Q: How does an antibody grip a site that mixes a strand's polar backbone and greasy side chains with helices bearing both positive and negative charges? The target is a bacterial thymidylate synthase, possibly just one domain.

Target sequence: MRATADPQVMIRNVGQESVILDLKTERYLGLNEVGTRMWTAIVGAPSIQSAYDALVAEYEVDPKRLREDMEDLLRRLVEERLIALDPVSERVGNQSA

Starting antibody Fv: VH: EVQLVESGGGLVQPGRSLRLSCAASGFTLSRYNMHWVRQAPGKGLEWVSGIRSISGTTDYADSVKGRFTISRDNAKNSLYLQMNSLRAEDTALYYCAKNMSPYVTSDTRLDYWGQGTLVTVSS VL: DIQMTQSPSSLSASVGDRVTITCRASQSISSYLNWFQHKPGKAPKLLIYGASTLQSGVPSRFSGSGSGTDFTLTISSLQPEDFATYYCQQSNSYPPLTFGQGTKLEIK

Computed backbone of the complex, before any changes:
């Protein structure tokens, strides 16, 4: 699975934190420093698994907790239509978040 | 185990000051948005103030703005509310509460609360 | 600011009853609605977030529904420990946080 930001979503950094502005709804989602890094990894990586691998290498946290936190954030972003999930072209239909 | 323990409440006269404390255990307080919420006798819950996780940005209800100051001490893992120029309408049970998400600063899902500390402002 | 109005203000019910409490927002809050249970002498307890997602450790007899402006909390079979005051709270817009005025659920 790969995540892509909705084309009508803008991110604006405020120091090490960020604000995601949804132009469709004119609402925002604020992210702290770690949340901003998670967003960047999620939308910038070729797959969700590679985003996870990068974050595990970067932070001194339990890998299972990091995966749970990342999956919870990802679920929230999809539900709010800030990102979309797409298959990575590796065997169809088996992996959805 | 997440715990929040408020203290510092008491009986004070109008115009005086009081400082509330909230000791946190089981989590790193500075990673989460933290809030004070109060309940006046016979009334519902009223949000008072919040402090944002990493940045430390503070927000206040209009009814307390200019009189109350929220702060934290990361070394003591504690949240504070300095209450100046107290009024009779500030009489309430004061709770500290933790935002659920360590990452979303605009999310206000208060998943853990303390037991409350009673402030009575009476002449 | 967003106003949250709960109905009813109080309600009497018997153990085993199905209970429904409603919450109305003054403007659309999408699904950004939380429910709390508050018993005398205890801390408020988060029951439901995002209108319908149960908080960990909350019994499955609690459920939430709604989006936009109208929301409901349902207790499918009332238990003795469920007598409390229930609050809705919007999480669409901050600051401020906004709570409903509460619904007191009493034993009949």
């Amino acid at each position: 699975m790969r995540a892509t930001a909705d084309p009508q979503v803008m991110i604006r950094n405020v120091g090490q934190e960020s604000v995601i502005l949804d132009l469709k709804t004119e609402r925002y989602l604020g992210l702290n420093e770690v949340g901003t890094r998670m967003w960047t990894a999620i939308v910038g990586a070729p797959s969700i698994q590679s985003a996870y691998d990068a974050l595990v290498a970067e932070y001194e946290v339990d890998p299972k907790r990091l995966r749970e936190d990342m999956e919870d954030l990802l679920r929230r972003l999809v539900e709010e239509r800030l990102i979309a999930l797409d298959p990575v072209s590796e065997r169809v239909g088996n992996q959805s978040a | 185990e997440v715990q929040l323990v408020e203290s510092g409440g008491g009986l004070v006269q109008p115009g005086r000051s009081l400082r509330l404390s909230c000791a946190a255990s089981g989590f790193t307080l500075s990673r989460y948005n933290m809030h004070w919420v109060r309940q006046a006798p016979g009334k519902g819950l009223e949000w008072v103030s919040g402090i944002r996780s990493i940045s430390g940005t503070t927000d206040y209800a209009d009814s307390v703005k200019g009189r109350f100051t929220i702060s934290r001490d990361n070394a003591k893992n504690s949240l504070y509310l300095q209450m100046n120029s107290l009024r009779a309408e500030d009489t309430a049970l004061y709770y500290c509460a933790k935002n659920m998400s360590p990452y979303v600063t605009s999310d206000t899902r208060l998943d853990y609360w303390g037991q409350g500390t009673l402030v009575t402002v009476s002449s | 600011d967003i106003q949250m109005t709960q109905s009813p203000s109080s309600l009497s019910a018997s153990v085993g009853d199905r209970v429904t409490i409603t919450c109305r927002a003054s403007q659309s809050i999408s699904s950004y609605l939380n429910w709390f249970q508050h018993k005398p002498g205890k801390a408020p307890k988060l029951l439901i977030y995002g209108a319908s997602t149960l908080q960990s450790g909350v019994p499955s007899r609690f459920s939430g529904s709604g989006s936009g402006t109208d929301f409901t909390l349902t207790i499918s079979s009332l238990q003795p420990e469920d007598f409390a005051t229930y609050y809705c709270q919007q999480s669409n817009s901050y600051p401020p946080l906004t709570f409903g005025q509460g619904t007191k659920l009493e034993i009949k």

A: It has to replace the water around polar groups, cover nonpolar ones and match the charges, all in one pose. Every structure and outcome here is a computed estimate, plausible but unmeasured. HC and LC mark the antibody's heavy and light chains, each numbered sequentially; residues without a prefix are the target's.

Q: What do HC Ser106→Asn and HC Asp107→Pro do in CDR-H3?

A: The modelled interface improves greatly, and this variant becomes the parent sequence. HC Asn106 still rests against Tyr28, and its hydrogen bond to Gly30 now runs backbone to backbone. HC Pro107 gives up a salt bridge to Arg76, while HC Ile54 gains contact with Glu33 and Val34. Proline may stiffen the loop for strand pairing, but neither mutation is tested alone.

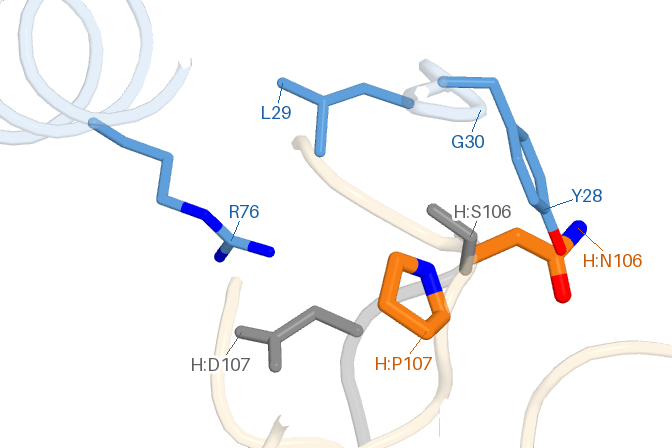
HC Ser106→Asn and HC Asp107→Pro, with old side chains gray, new ones orange, and target Tyr28, Leu29, Gly30 and Arg76 blue. In every panel, a dashed line is a polar contact in that particular model; the text counts only contacts that most of the models share.

Q: What about HC Arg31→Gln, HC Arg52→Gln and HC Pro102→Leu, one in each heavy-chain CDR?

A: The predicted effect is strongly negative, with no reliable pose. In the parent sequence, HC Arg31 forms a salt bridge with Asp69, HC Arg52 grazes Glu17, and the HC Pro102 backbone hydrogen-bonds to Asn32. Lost charge or lost loop rigidity could be responsible.

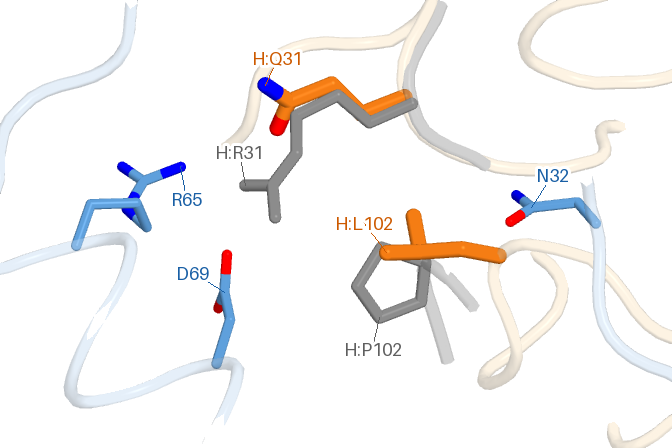
HC Arg31→Gln and HC Pro102→Leu laid onto the earlier pose, near Asn32, Arg65 and Asp69.

Q: And HC Thr105→Val with LC Thr53→Ser and LC Ser93→Thr?

A: These are predicted to stabilize the complex, and all three are carried forward. HC Val105 loses threonine's extra hydrogen bond to Gly30 but keeps the backbone pairing and lies against Gly30 and Leu31, which may suit a nonpolar side chain. LC Ser53 and LC Thr93 only brush Glu79 and Tyr28, respectively. Elsewhere, HC Pro107 settles onto Tyr28 and LC Tyr32 gains a hydrogen bond to Glu80. The credit belongs to the set.

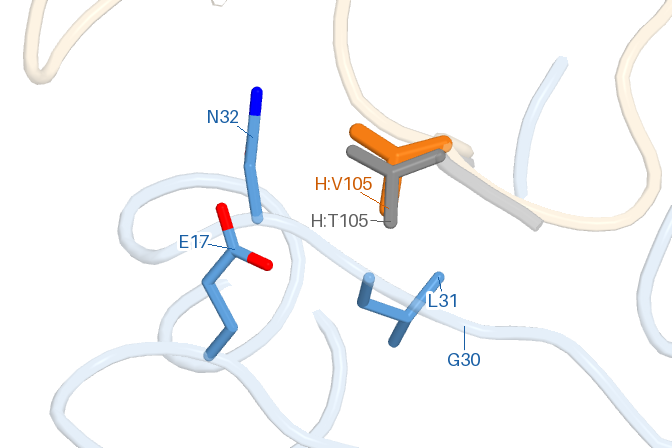
HC Thr105→Val beside Glu17, Gly30, Leu31 and Asn32.

Q: How does HC Pro107→Gly fare with LC Ser30→Leu?

A: The pair is expected to reduce affinity sharply, and its placement is uncertain. Glycine removes the ring that meets Tyr28 and probably loosens CDR-H3. LC Ser30, in CDR-L1, hardly reaches Glu26, though a larger leucine there could also matter.

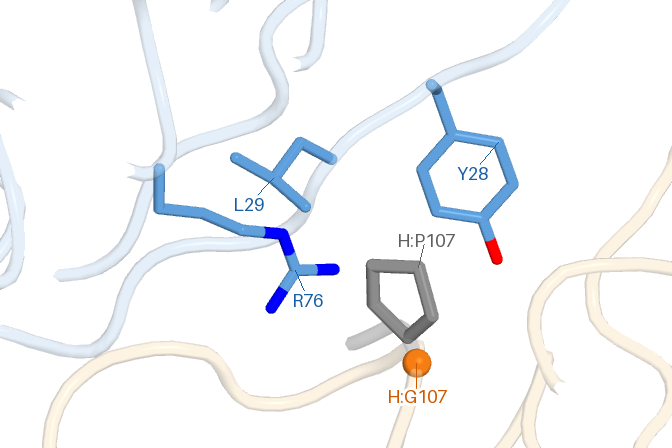
HC Pro107→Gly with Tyr28, Leu29 and Arg76.

Q: What follows from LC Tyr49→Phe in the framework and LC Ser53→Asn in CDR-L2?

A: Predicted binding is essentially unchanged, so the parent sequence stays. LC Phe49 lacks the hydroxyl that hydrogen-bonds to Glu79, and LC Asn53 makes no lasting contact. That bond appears dispensable.

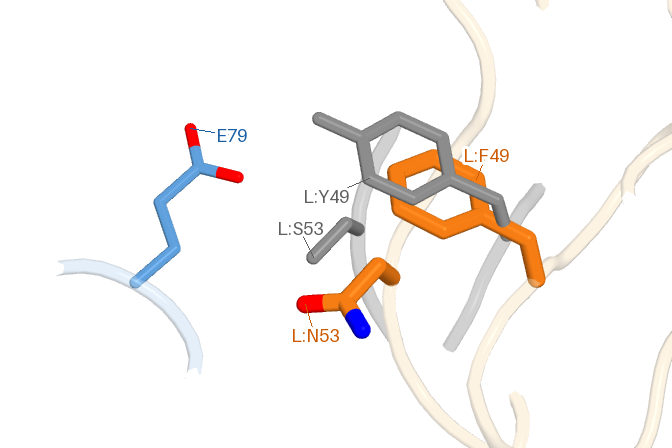
LC Tyr49→Phe and LC Ser53→Asn near Glu79.

Q: Suppose the variant has HC Ser53→Val and LC Ser53→Pro?

A: It is predicted to destabilize the complex severely, leaving no dependable pose. HC Ser53, in CDR-H2, hydrogen-bonds to Asn32, which a valine side chain cannot do. LC Ser53 has little contact to lose, but proline might distort its loop.

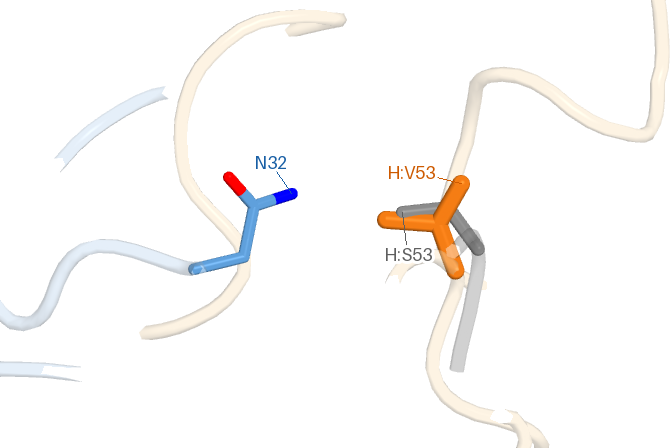
HC Ser53→Val laid onto the earlier pose, beside Asn32.

Q: What does HC Ile54→Gly do alone?

A: The modelled interface deteriorates. This CDR-H2 isoleucine covers Asn32 and Val34, whereas glycine holds no steady contact. HC Asn106 and HC Pro107 also lose their packing against Tyr28, suggesting that bulk here helps seat the neighbouring loop.

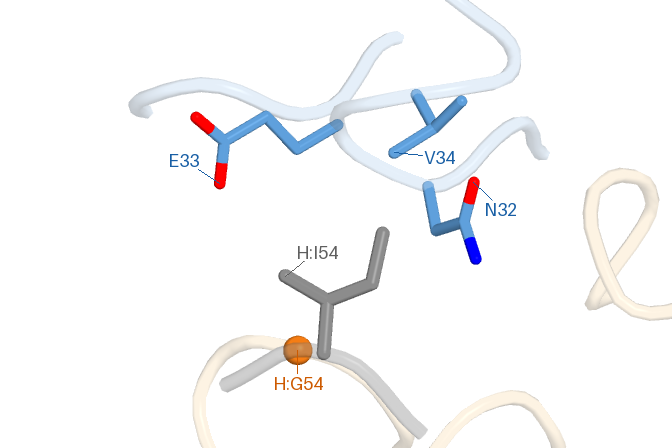
HC Ile54→Gly with Asn32, Glu33 and Val34.

Q: And HC Ile54→Leu together with HC Val104→Tyr?

A: This is predicted to diminish binding greatly, and the antibody cannot be placed with confidence. HC Val104 nestles among Leu29, Leu31 and Arg76, where a tyrosine ring may not fit. Leucine is the milder change, but this variant cannot separate the two.

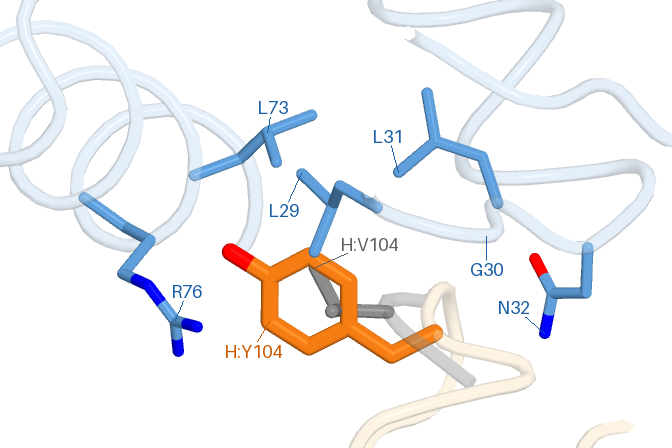
HC Val104→Tyr among Leu29, Leu31, Leu73 and Arg76.

Q: What of HC Ser53→Ile, HC Val105→Asp and LC Thr93→Ser?

A: Their predicted effect is very negative, and no clear pose emerges. Isoleucine removes the hydroxyl near Asn32, while aspartate would put a charge against Gly30 and Leu31, where shedding water is probably costly. The light-chain reversion alters only a glancing contact with Tyr28.

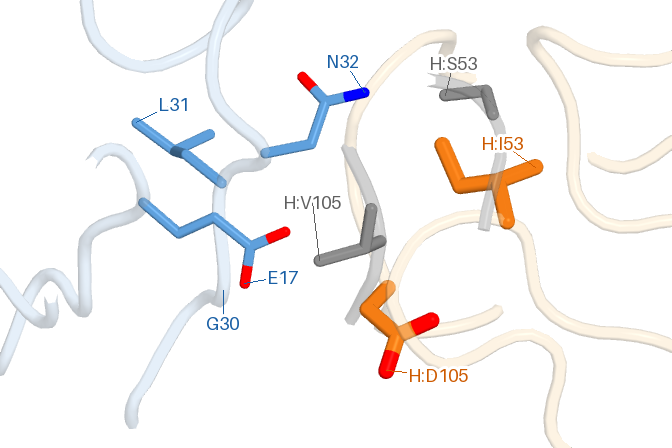
HC Val105→Asp and HC Ser53→Ile with Glu17, Gly30, Leu31 and Asn32.

Q: How about HC Arg31→Val by itself?

A: It is expected to reduce affinity steeply, with the pose left unresolved. This CDR-H1 arginine lies against Arg65, a like charge, but also forms a salt bridge with Asp69. The bridge and packing seem to outweigh the repulsion, which also fits the earlier variant with glutamine here.

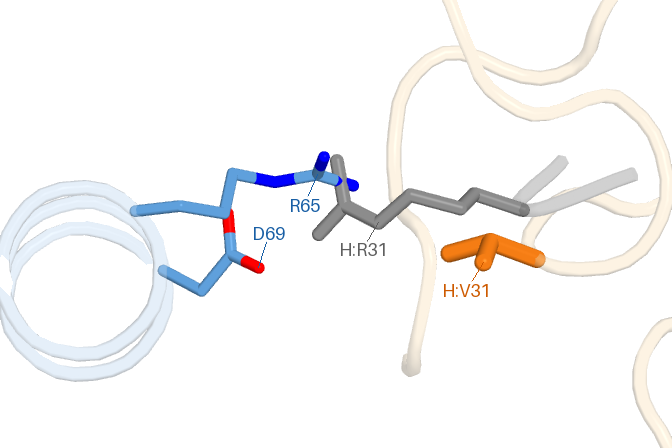
HC Arg31→Val near Arg65 and Asp69.

Q: What happens with HC Met100→Asp in CDR-H3?

A: The mutation is predicted to boost binding and joins the parent sequence. Methionine has no consistent target contact, while aspartate forms a salt bridge with Arg76. That arginine also sits close to HC Arg109, so a negative charge nearby may ease their repulsion.

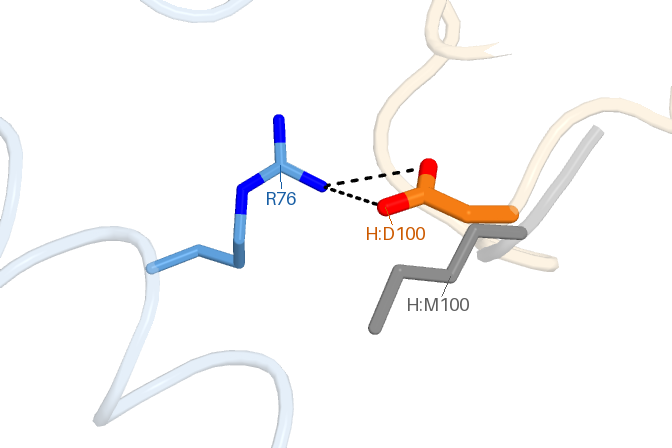
HC Met100→Asp beside Arg76.

Q: And HC Val104→Glu with HC Arg109→Phe?

A: Together they are predicted to destabilize the complex badly, without a trustworthy pose. Glutamate might look like a partner for Arg76, but it would also bring charge against Leu29 and Leu31. Phenylalanine removes the repulsion from Arg76 at the price of HC Arg109's salt bridge to Glu79. Either cost could dominate.

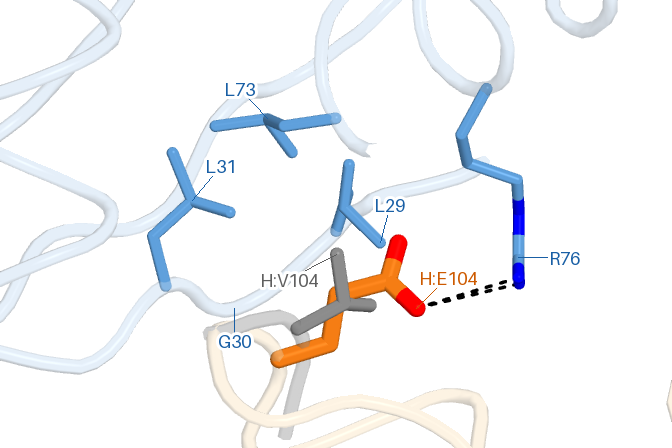
HC Val104→Glu among Leu29, Leu31, Leu73 and Arg76.

Q: What does HC Ile54→Leu do on its own?

A: The predicted effect is about neutral, and isoleucine stays. Leucine still covers Asn32 and Val34, though not Glu33, and LC Tyr49 picks up a hydrogen bond to Glu79. This points to HC Tyr104 as the trouble in the earlier pairing, although the parent sequence has since changed.

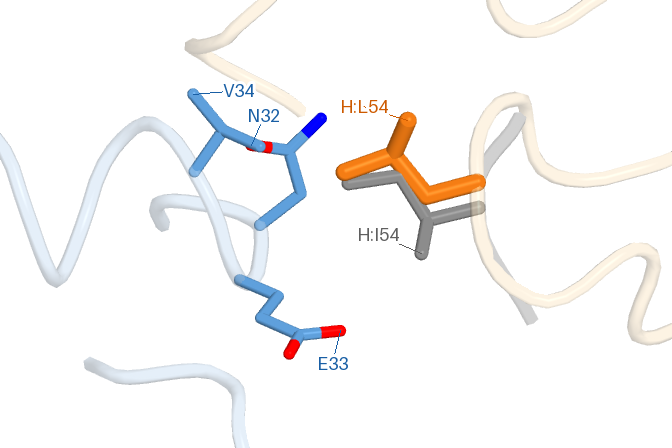
HC Ile54→Leu with Asn32, Glu33 and Val34.

Q: How do HC Asn106→Met and HC Pro107→Ile fare?

A: They are predicted to diminish binding heavily, and the bound arrangement becomes uncertain. Both original residues lean on Tyr28, and HC Asn106 pairs with the Gly30 backbone. Larger greasy side chains do not compensate, perhaps because that pairing depends on loop shape.

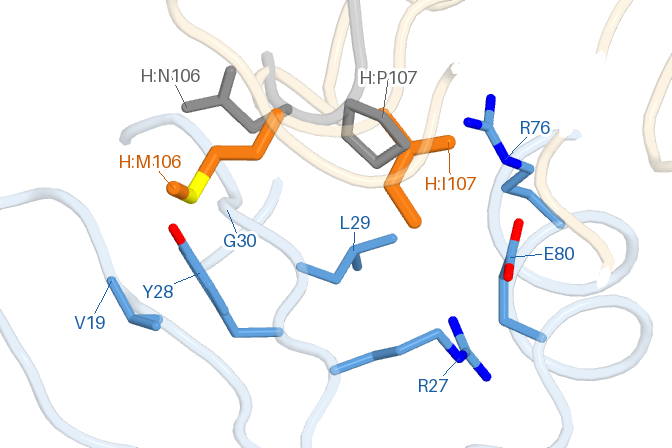
HC Asn106→Met and HC Pro107→Ile near Tyr28, Leu29, Gly30 and Arg76.

Q: What about HC Asp100→Gly?

A: The modelled interface deteriorates markedly. The salt bridge to Arg76 disappears, HC Val104 and HC Arg109 lose their packing against that residue, and HC Arg109 also loses its bridge to Glu79. Aspartate seems to organize this charged cluster, though glycine's flexibility may add to the damage.

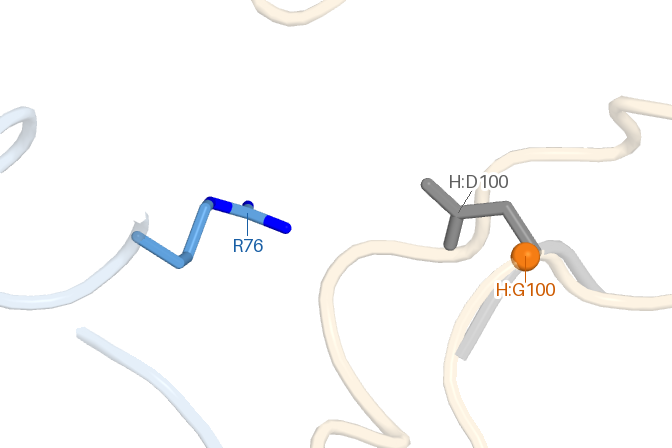
HC Asp100→Gly beside Arg76.

Q: And HC Val104→Trp, HC Asn106→Trp and LC Tyr49→Asn?

A: Here the predicted effect is strongly negative. HC Trp104 merely skims Gly30 and Leu31, losing valine's packing, and HC Trp106 meets Leu29 instead of Tyr28 and Gly30. LC Asn49 loses a faint contact with Glu79. HC Arg109 lets go of Arg76 and Glu79, while LC Tyr32 shifts from Tyr28 to Arg27. The large rings plausibly pry the loop off the strand.

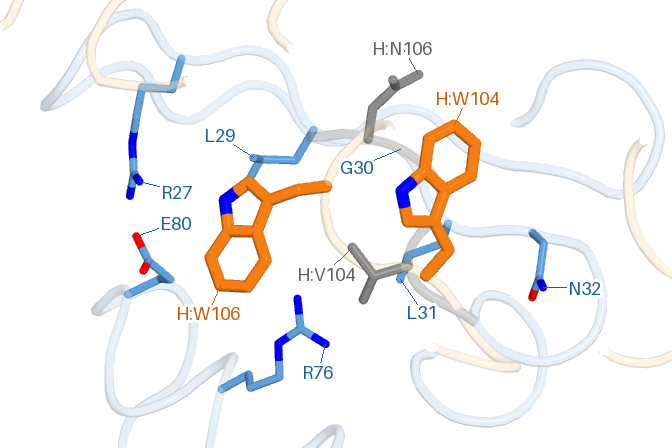
HC Val104→Trp and HC Asn106→Trp with Leu29, Gly30, Leu31 and Arg76.

Q: What does LC Ser91→Arg do in CDR-L3?

A: It is expected to reduce affinity substantially. Either residue only grazes Tyr28. LC Tyr32 loses its hydrogen bond to Glu80 but gains contact with Arg27, HC Asn106 gains a hydrogen bond to Tyr28, and HC Pro107 reaches Leu29. These mixed changes do not readily explain so large a drop.

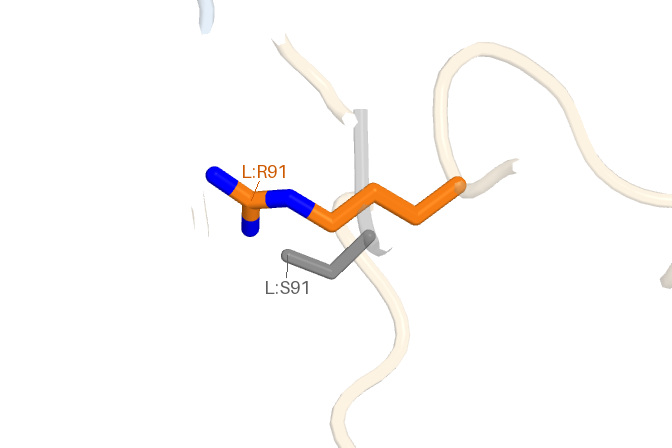
LC Ser91→Arg, with no target residue close enough to be drawn.

Q: How about HC Asn106→Ser, HC Arg109→Glu and LC Ser30→His?

A: The variant is predicted to destabilize the complex greatly and has no convincing pose. Glutamate would turn HC Arg109's attraction to Glu79 into repulsion. Serine might alter the pairing with Gly30, and histidine adds bulk near Glu26. The charge reversal is a reasonable suspect but is not isolated.

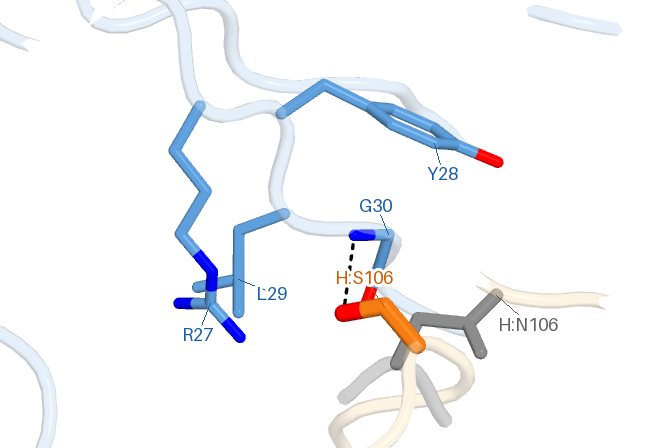
HC Asn106→Ser with Arg27, Tyr28, Leu29 and Gly30.

Q: Which design comes out best overall?

A: The one carrying HC Met100→Asp, HC Thr105→Val, HC Ser106→Asn, HC Asp107→Pro, LC Thr53→Ser and LC Ser93→Thr. Together these are expected to enhance affinity greatly over the start, and the interface is modelled with confidence.

Its sequence: VH: EVQLVESGGGLVQPGRSLRLSCAASGFTLSRYNMHWVRQAPGKGLEWVSGIRSISGTTDYADSVKGRFTISRDNAKNSLYLQMNSLRAEDTALYYCAKNDSPYVVNPTRLDYWGQGTLVTVSS VL: DIQMTQSPSSLSASVGDRVTITCRASQSISSYLNWFQHKPGKAPKLLIYGASSLQSGVPSRFSGSGSGTDFTLTISSLQPEDFATYYCQQSNTYPPLTFGQGTKLEIK

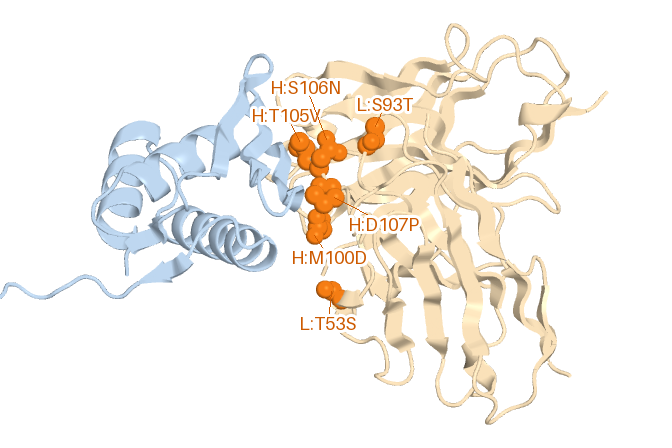
The whole final complex, with the target pale blue, the antibody pale orange, and side chains that differ from the start as orange spheres.

Q: So what does this target want from a binder?

A: The predictions favor a CDR-H3 that pairs backbone to backbone with the target, through HC Tyr103 at Asn32 and HC Val105 and HC Asn106 at Gly30. Compact nonpolar side chains suit HC 104 and 105, by Leu29 and Leu31, and the HC Asn106 and HC Pro107 pair suits Tyr28. HC Tyr103 also covers the helix around Val34, and LC Tyr32 links Tyr28 and Glu80, though neither is varied.

Around that core, they favor matched charges: HC Arg31 for Asp69, HC Asp100 for Arg76 and, less certainly, HC Arg109 for Glu79. Near Asn32, they prefer isoleucine or leucine at HC 54 and probably a small hydrogen-bonding residue at HC 53. They disfavor glycine at HC 54 or 100 and arginine at LC 91. Judging from combined mutations only, they also disfavor large rings or charges in the CDR-H3 stretch from HC 104 to 106, and replacing HC Pro107.